Researcher: The target is a WGR domain-containing protein from the Pseudomonas syringae group, possibly just one domain of it, and the binder is a nanobody.

Target sequence: MNAPLRFNDALLIAGHAFEPFQCVAWAPQDGNGELSLTVIDRTSNRIGRKQIPSSTYSDKRQLASALEQARAEISNEGYDLEPWTMPA

Starting binder: DVQLVESGGGLVQPGGSLRLSCAASGDISNALRVGWYRQAPGKQRELVATIYGDGSIEYADSVKGRFTISRDNAKNTVYLQMNSLRPEDTAVYYCNALLRFTHLVLIAYWGQGTLVTVSS

Folding the sequences together gives this model.
Amino acid sequence: MNAPLRFNDALLIAGHAFEPFQCVAWAPQDGNGELSLTVIDRTSNRIGRKQIPSSTYSDKRQLASALEQARAEISNEGYDLEPWTMPA
Amino acid sequence: DVQLVESGGGLVQPGGSLRLSCAASGDISNALRVGWYRQAPGKQRELVATIYGDGSIEYADSVKGRFTISRDNAKNTVYLQMNSLRPEDTAVYYCNALLRFTHLVLIAYWGQGTLVTVSS
Repeated sequence: MNAPLRFNDALLIAGHAFEPFQCVAWAPQDGNGELSLTVIDRTSNRIGRKQIPSSTYSDKRQLASALEQARAEISNEGYDLEPWTMPA
Repeated sequence: DVQLVESGGGLVQPGGSLRLSCAASGDISNALRVGWYRQAPGKQRELVATIYGDGSIEYADSVKGRFTISRDNAKNTVYLQMNSLRPEDTAVYYCNALLRFTHLVLIAYWGQGTLVTVSS
């Protein structure tokens, strides 16, 4: 079946979930596997933040749920996100 | 993938010098910035020195004139020369590199750190 997503695979997916805004990700220092994302607006203000453990981002369904929640939080703050769906 | 490994820390008397090295396993020559941070016990991690992609350099006010950051792109290594060390420089020193992952995503890599102890 589908292999678990690796950190870079999850990061590539996550990067498109918050268009047109840019993301800054933090790589795990000791290999703890967390994907730490900060979404920023055009003036570098933080508009969203999410920490996603490897047990979540390695599973497409769980990653999709985490990203949809983060998208909803950003939209509720009044930011306009591009439409997005989890890739197949 | 990039891994950063710091070395060169140790115990040194006030007024002494140390040279820290940060060896990268992946190519960091195109990094948006590379630099050094430090964290003293019970304190937040703070910037020490950064080289930006355009070659410009920023130092924390507390280290200006005493520390010098440099890099050797051929060796994929960043250095921090620390002179005139003081007890308040005691900290774990971390190497950091910020790279572009995609047009929308930046990724920051950190080393595990190297301990510098300046004791009187």

What is the site like?

Modeller: Every structure and binding outcome here comes from computation, with nothing measured. Numbering runs sequentially along each chain, without an antibody scheme. The target offers a helical face including F7, N8, L11, L12, G15 and H16, a loop carrying E19, and a strand from Q22 to W26, followed by A27 and Q29. The binder's CDR3 lies alongside that strand, with L104, L106 and A108 hydrogen bonding backbone to backbone. Framework W110 rests on target W26 and Q29.

Researcher: Binder F101 sits against target N8, L11 and L12, while T102 grazes L12. True or false: F101S with T102W would cost predicted binding.

Modeller: True, the predicted loss is large, and no reliable pose emerges. Serine probably leaves the helix's leucines uncovered, though the bulky tryptophan next door could also contribute.

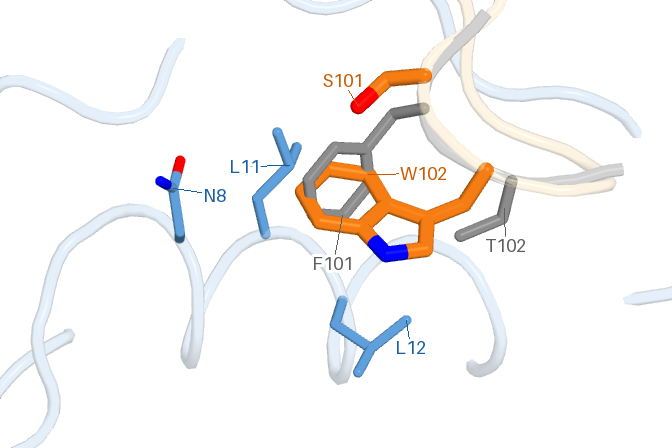
F101S and T102W near target N8, L11 and L12, with old side chains gray, new ones orange and target residues blue. The close-ups each come from a single predicted structure, whose polar contacts are dashed; the text counts only contacts that most of the models share.

Researcher: Binder H103 only brushes target Q22. Would H103R, with F101W at that same helical patch, strengthen the modelled grip?

Modeller: Yes, it strengthens predicted binding, and this mutant becomes the incumbent, the design to beat. W101 keeps the helix contacts and R103 forms a salt bridge with target E19. Binder L104 gains target G15 and H16, while V105 and I107 loosen from the helix. A broader ring and a complementary charge could both help.

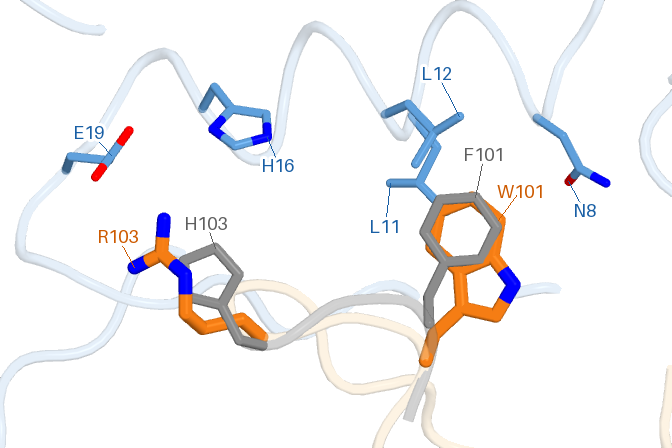
F101W and H103R with target N8, L11, L12, H16 and E19.

Researcher: Next are W101L, L104P and L106F. W101 covers the helix, L104 touches target G15, H16 and E19 and bonds to C23, and L106 lies on V24, bonding to C23 and A25. Does this hurt predicted binding?

Modeller: Yes, badly, and the model cannot place the binder with confidence. Proline has no backbone NH to offer in strand pairing, which makes it a suspect, but the other mutations may share the blame.

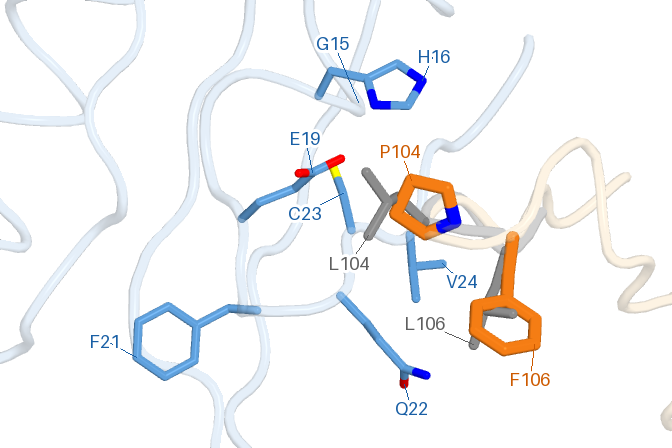
L104P and L106F beside target G15, H16, E19, C23 and V24.

Researcher: Binder L98 makes only glancing contact with target V24. True or false: L98P would cost predicted binding.

Modeller: True, much of it is predicted to go. P98 actually sits closer against V24, but the pose shifts. Proline may distort the base of CDR3 and misalign the loop.

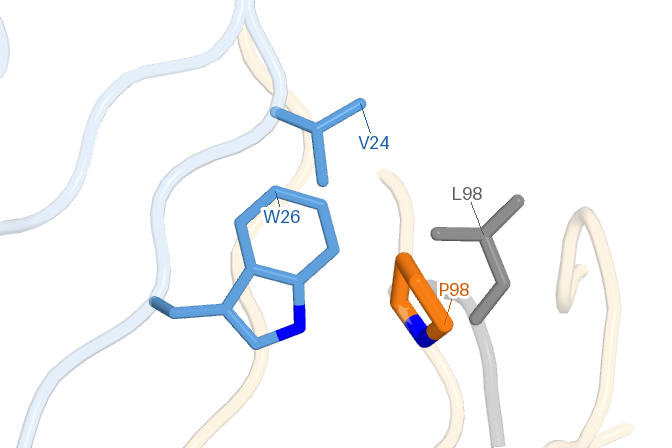
L98P near target V24 and W26.

Researcher: Binder R100 skims target Q22, R103 pairs with E19, and L104 nestles by G15 and H16. Would R100G, R103T and L104I strengthen the modelled grip?

Modeller: No, the predicted grip is far weaker, with no dependable pose. Threonine cannot make the salt bridge and glycine may slacken the loop, though the effects cannot be separated.

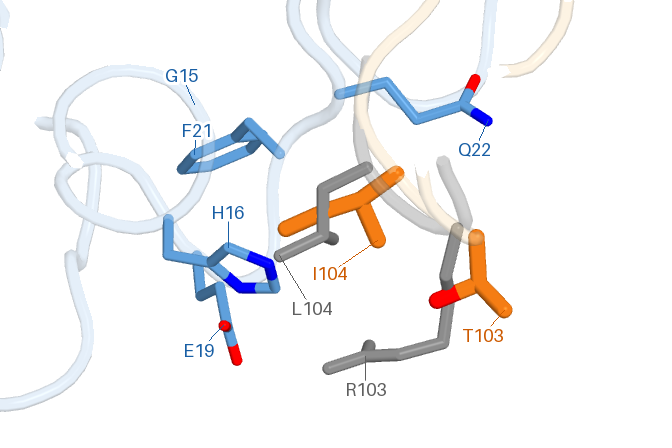
L104I and R103T with target G15, H16, E19 and Q22.

Researcher: Binder L98 is near target V24, L106 lies on it, and I107 lightly touches L11, A25 and A27. Do L98Y, L106W and I107T hurt predicted binding?

Modeller: Yes, severely, and no convincing complex forms. Two large rings might crowd each other around V24, while threonine brings a polar group to a greasy patch.

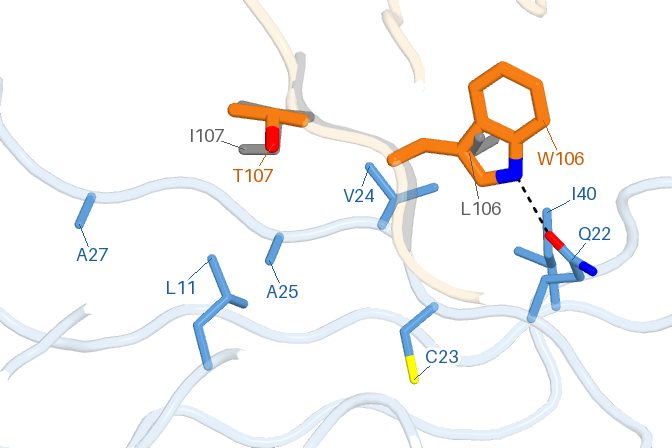
L106W and I107T among target L11, V24, A25 and A27.

Researcher: Take L104T, I107F and A108E. L104 touches target G15, H16 and E19, I107 has only those light contacts, and A108 bonds to the backbone of A25. True or false: this would cost predicted binding.

Modeller: False; it gains predicted binding and becomes the incumbent. T104 hydrogen bonds to the backbone of target G15 while staying paired with C23. F107 settles against target F7, L11, A25 and W26. E108 keeps the A25 bond, and binder W110 adds a backbone hydrogen bond to Q29. The polar anchor and the better-filled hydrophobic patch are both plausible causes.

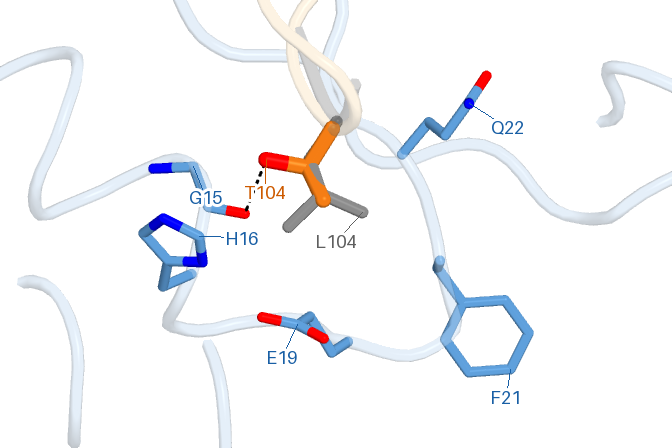
L104T beside target G15, H16, E19, F21 and Q22.

Researcher: Binder F107 now occupies that patch between helix and strand. Would F107W strengthen the modelled grip?

Modeller: No, it weakens the predicted grip. Tryptophan keeps the same neighbours and also reaches target A27 and L35, so the contacts don't explain the loss. The larger ring may fit with some strain.

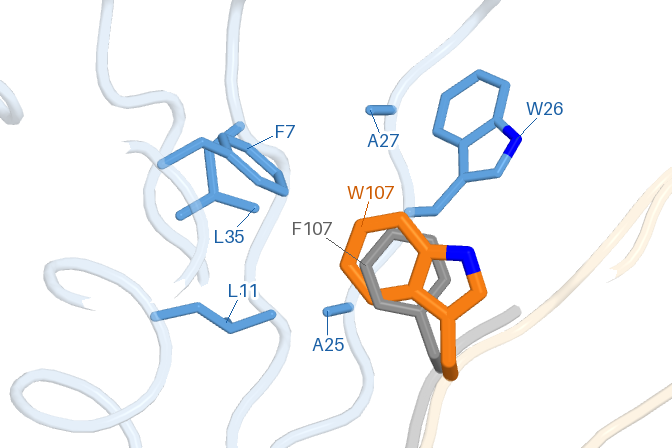
F107W with target F7, L11, A25, W26, A27 and L35.

Researcher: Binder V105 leans on target L11, as F107 does. Does V105P together with F107W hurt predicted binding?

Modeller: Yes, heavily, leaving no trustworthy pose. F107W alone cost less, which points to the proline, probably because it bends the stretch that pairs with the target strand.

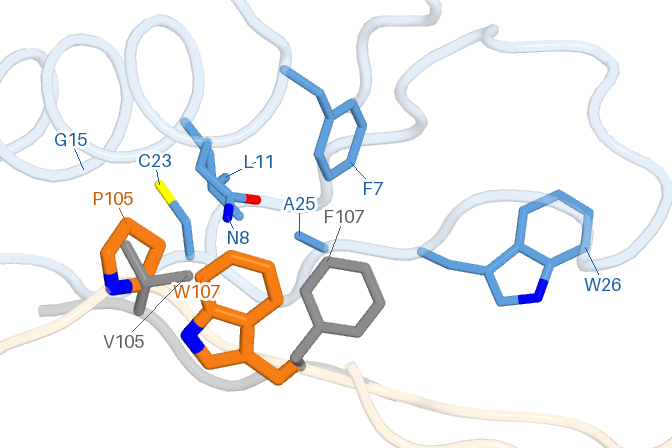
F107W and V105P laid onto the incumbent's pose, near target F7, L11, G15, A25 and W26.

Researcher: Binder T104 bonds to target G15, and L106 covers V24. True or false: T104V with L106K would cost predicted binding.

Modeller: True, the predicted loss is large. The strand pairing survives and K106 still lies on V24, but the G15 bond disappears. Binder W101 also loses target L12, V105 loses L11, and W110 loses W26. Valine is shaped like threonine without the hydroxyl, so that group may matter, although a charge beside V24 could also be costly.

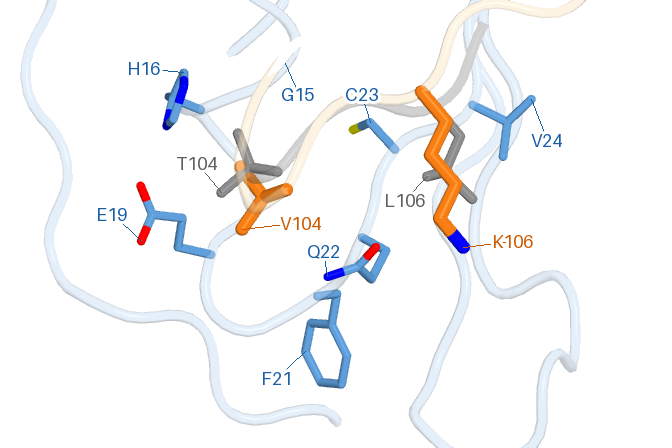
T104V and L106K with target G15, H16, E19, C23 and V24.

Researcher: Binder W101 covers target N8, L11 and L12, T104 holds G15, and F107 fills the patch by F7. Would W101F, T104H and F107I strengthen the modelled grip?

Modeller: No, the predicted grip weakens sharply. F101 keeps its neighbours, but H104 trades the G15 bond for one with target Q22, I107 retains only L11, and R103 loses its salt bridge. New contacts from binder Q3 and Q112 to target Q29 apparently cannot offset a looser centre.

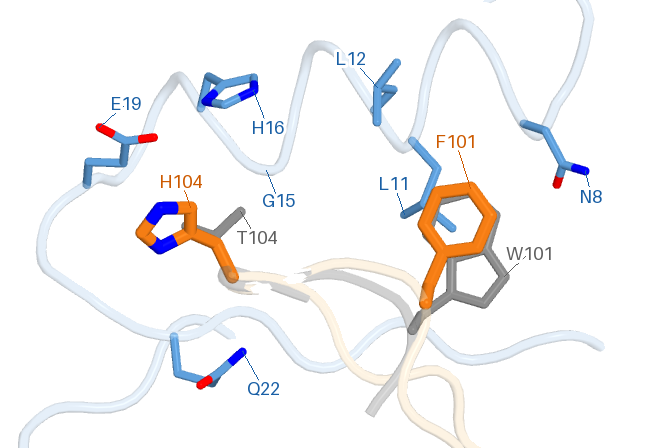
T104H and W101F near target N8, L11, L12, G15, E19 and Q22.

Researcher: Does F107L, replacing the ring that meets target F7, L11, A25 and W26, hurt predicted binding?

Modeller: No, predicted binding is essentially unchanged, and the incumbent stays. Leucine keeps only A25, but binder E108 gains a backbone bond with target A27 and Y109 rests against it. Those gains may compensate, so a ring is not essential here.

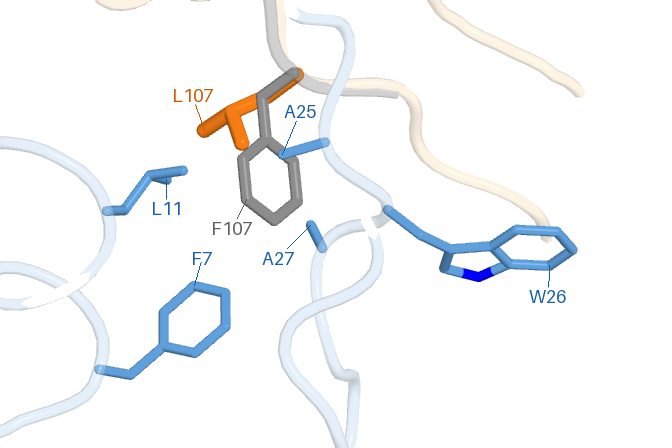
F107L with target F7, L11, A25, W26 and A27.

Researcher: Binder L106 touches target V24 and pairs with C23 and A25. True or false: L106G would cost predicted binding.

Modeller: True, and the predicted drop is steep. The backbone bonds remain, but V24 loses its cover, and binder W110 lets go of target W26 and Q29. F107 and Y109 do pick up target A27. Backbone pairing alone seems insufficient, and glycine's flexibility may also unsettle the strand.

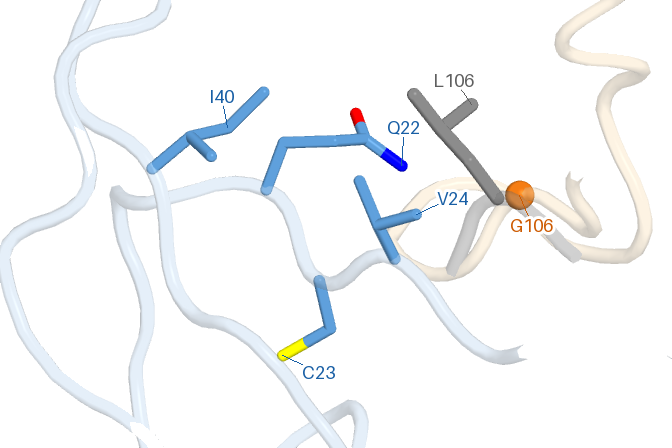
L106G near target Q22, C23, V24 and I40.

Researcher: Binder T102 has just a faint contact with target L12. Would T102S strengthen the modelled grip?

Modeller: Yes, it strengthens predicted binding, making this the incumbent. S102 has no lasting target contact, but binder T104 now nestles against G15 as well as bonding to it. The benefit looks indirect: dropping a methyl may let the turn settle.

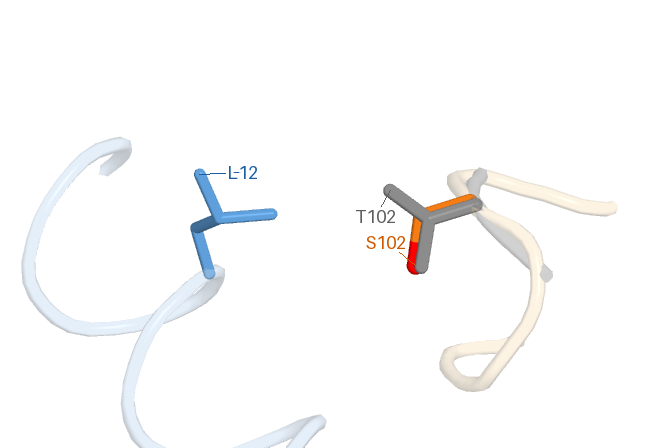
T102S near target L12.

Researcher: Binder W101 lies on the helix, L106 on target V24, and F107 between helix and strand. Do W101F, L106Y and F107I hurt predicted binding?

Modeller: Yes, greatly. F101 and Y106 keep their predecessors' contacts, whereas I107 holds only target L11. Thinner packing may contribute, but leucine was tolerated at 107 with little contact, so that is an incomplete explanation.

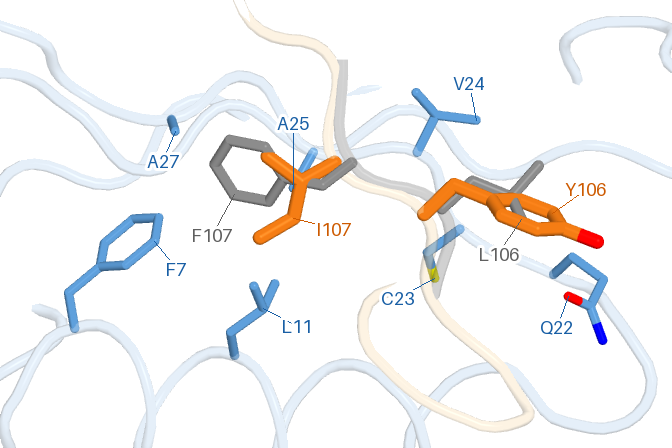
L106Y and F107I among target F7, L11, C23, V24 and A25.

Researcher: Binder R103 pairs with target E19 and bonds to Q22, T104 holds G15, and F107 reaches F7 and W26. True or false: R103K, T104R and F107V would cost predicted binding.

Modeller: True, the predicted loss is large and the pose is unresolved. Lysine preserves the charge, but arginine may be too long for threonine's niche and valine too short for the hydrophobic patch. None is isolated.

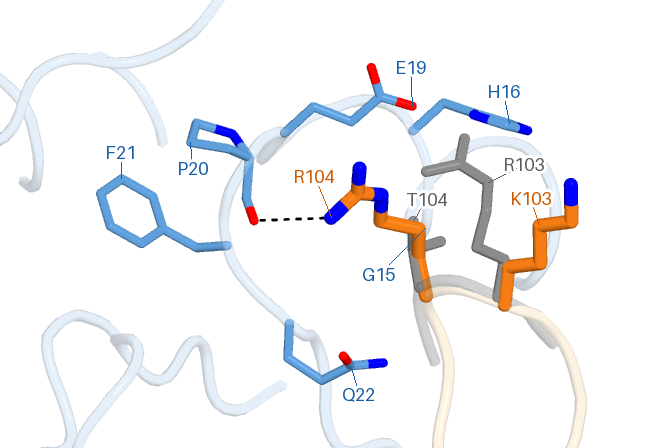
T104R and R103K beside target G15, H16, E19 and Q22.

Researcher: Which design comes out best overall?

Modeller: The one carrying F101W, T102S, H103R, L104T, I107F and A108E. It is predicted to bind far better than the start, with moderate confidence in the interface.

Final binder: DVQLVESGGGLVQPGGSLRLSCAASGDISNALRVGWYRQAPGKQRELVATIYGDGSIEYADSVKGRFTISRDNAKNTVYLQMNSLRPEDTAVYYCNALLRWSRTVLFEYWGQGTLVTVSS

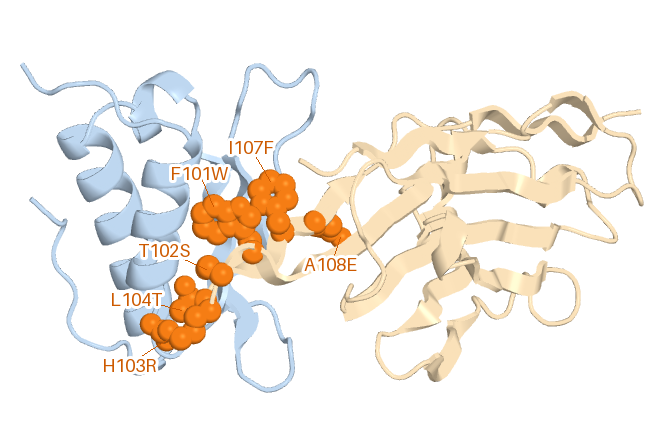
The whole final complex, with the target pale blue, the binder pale orange and side chains that differ from the start as orange spheres.

Researcher: So what does this target want from a binder?

Modeller: The predictions favor a CDR3 that pairs with the target strand, using the backbone of binder positions 104, 106 and 108 against C23 and A25. Around that, they favor tryptophan at 101 over target N8, L11 and L12, a small serine at 102, arginine at 103 for E19, and threonine at 104 for the G15 backbone. Binder V105 should stay against target L11, L106 against V24, and W110 against W26. Position 107 suits phenylalanine or leucine better than tryptophan. The preferences at 101, 103 and 104 are less certain because they come from combined mutations, and glutamate at 108 shows no side-chain role.

The predictions disfavor proline at the base of CDR3 or along its paired stretch, and glycine at 106. Mutants with an aromatic or lysine at 106, or a return to a beta-branched residue at 107, also fare poorly, though always alongside other mutations.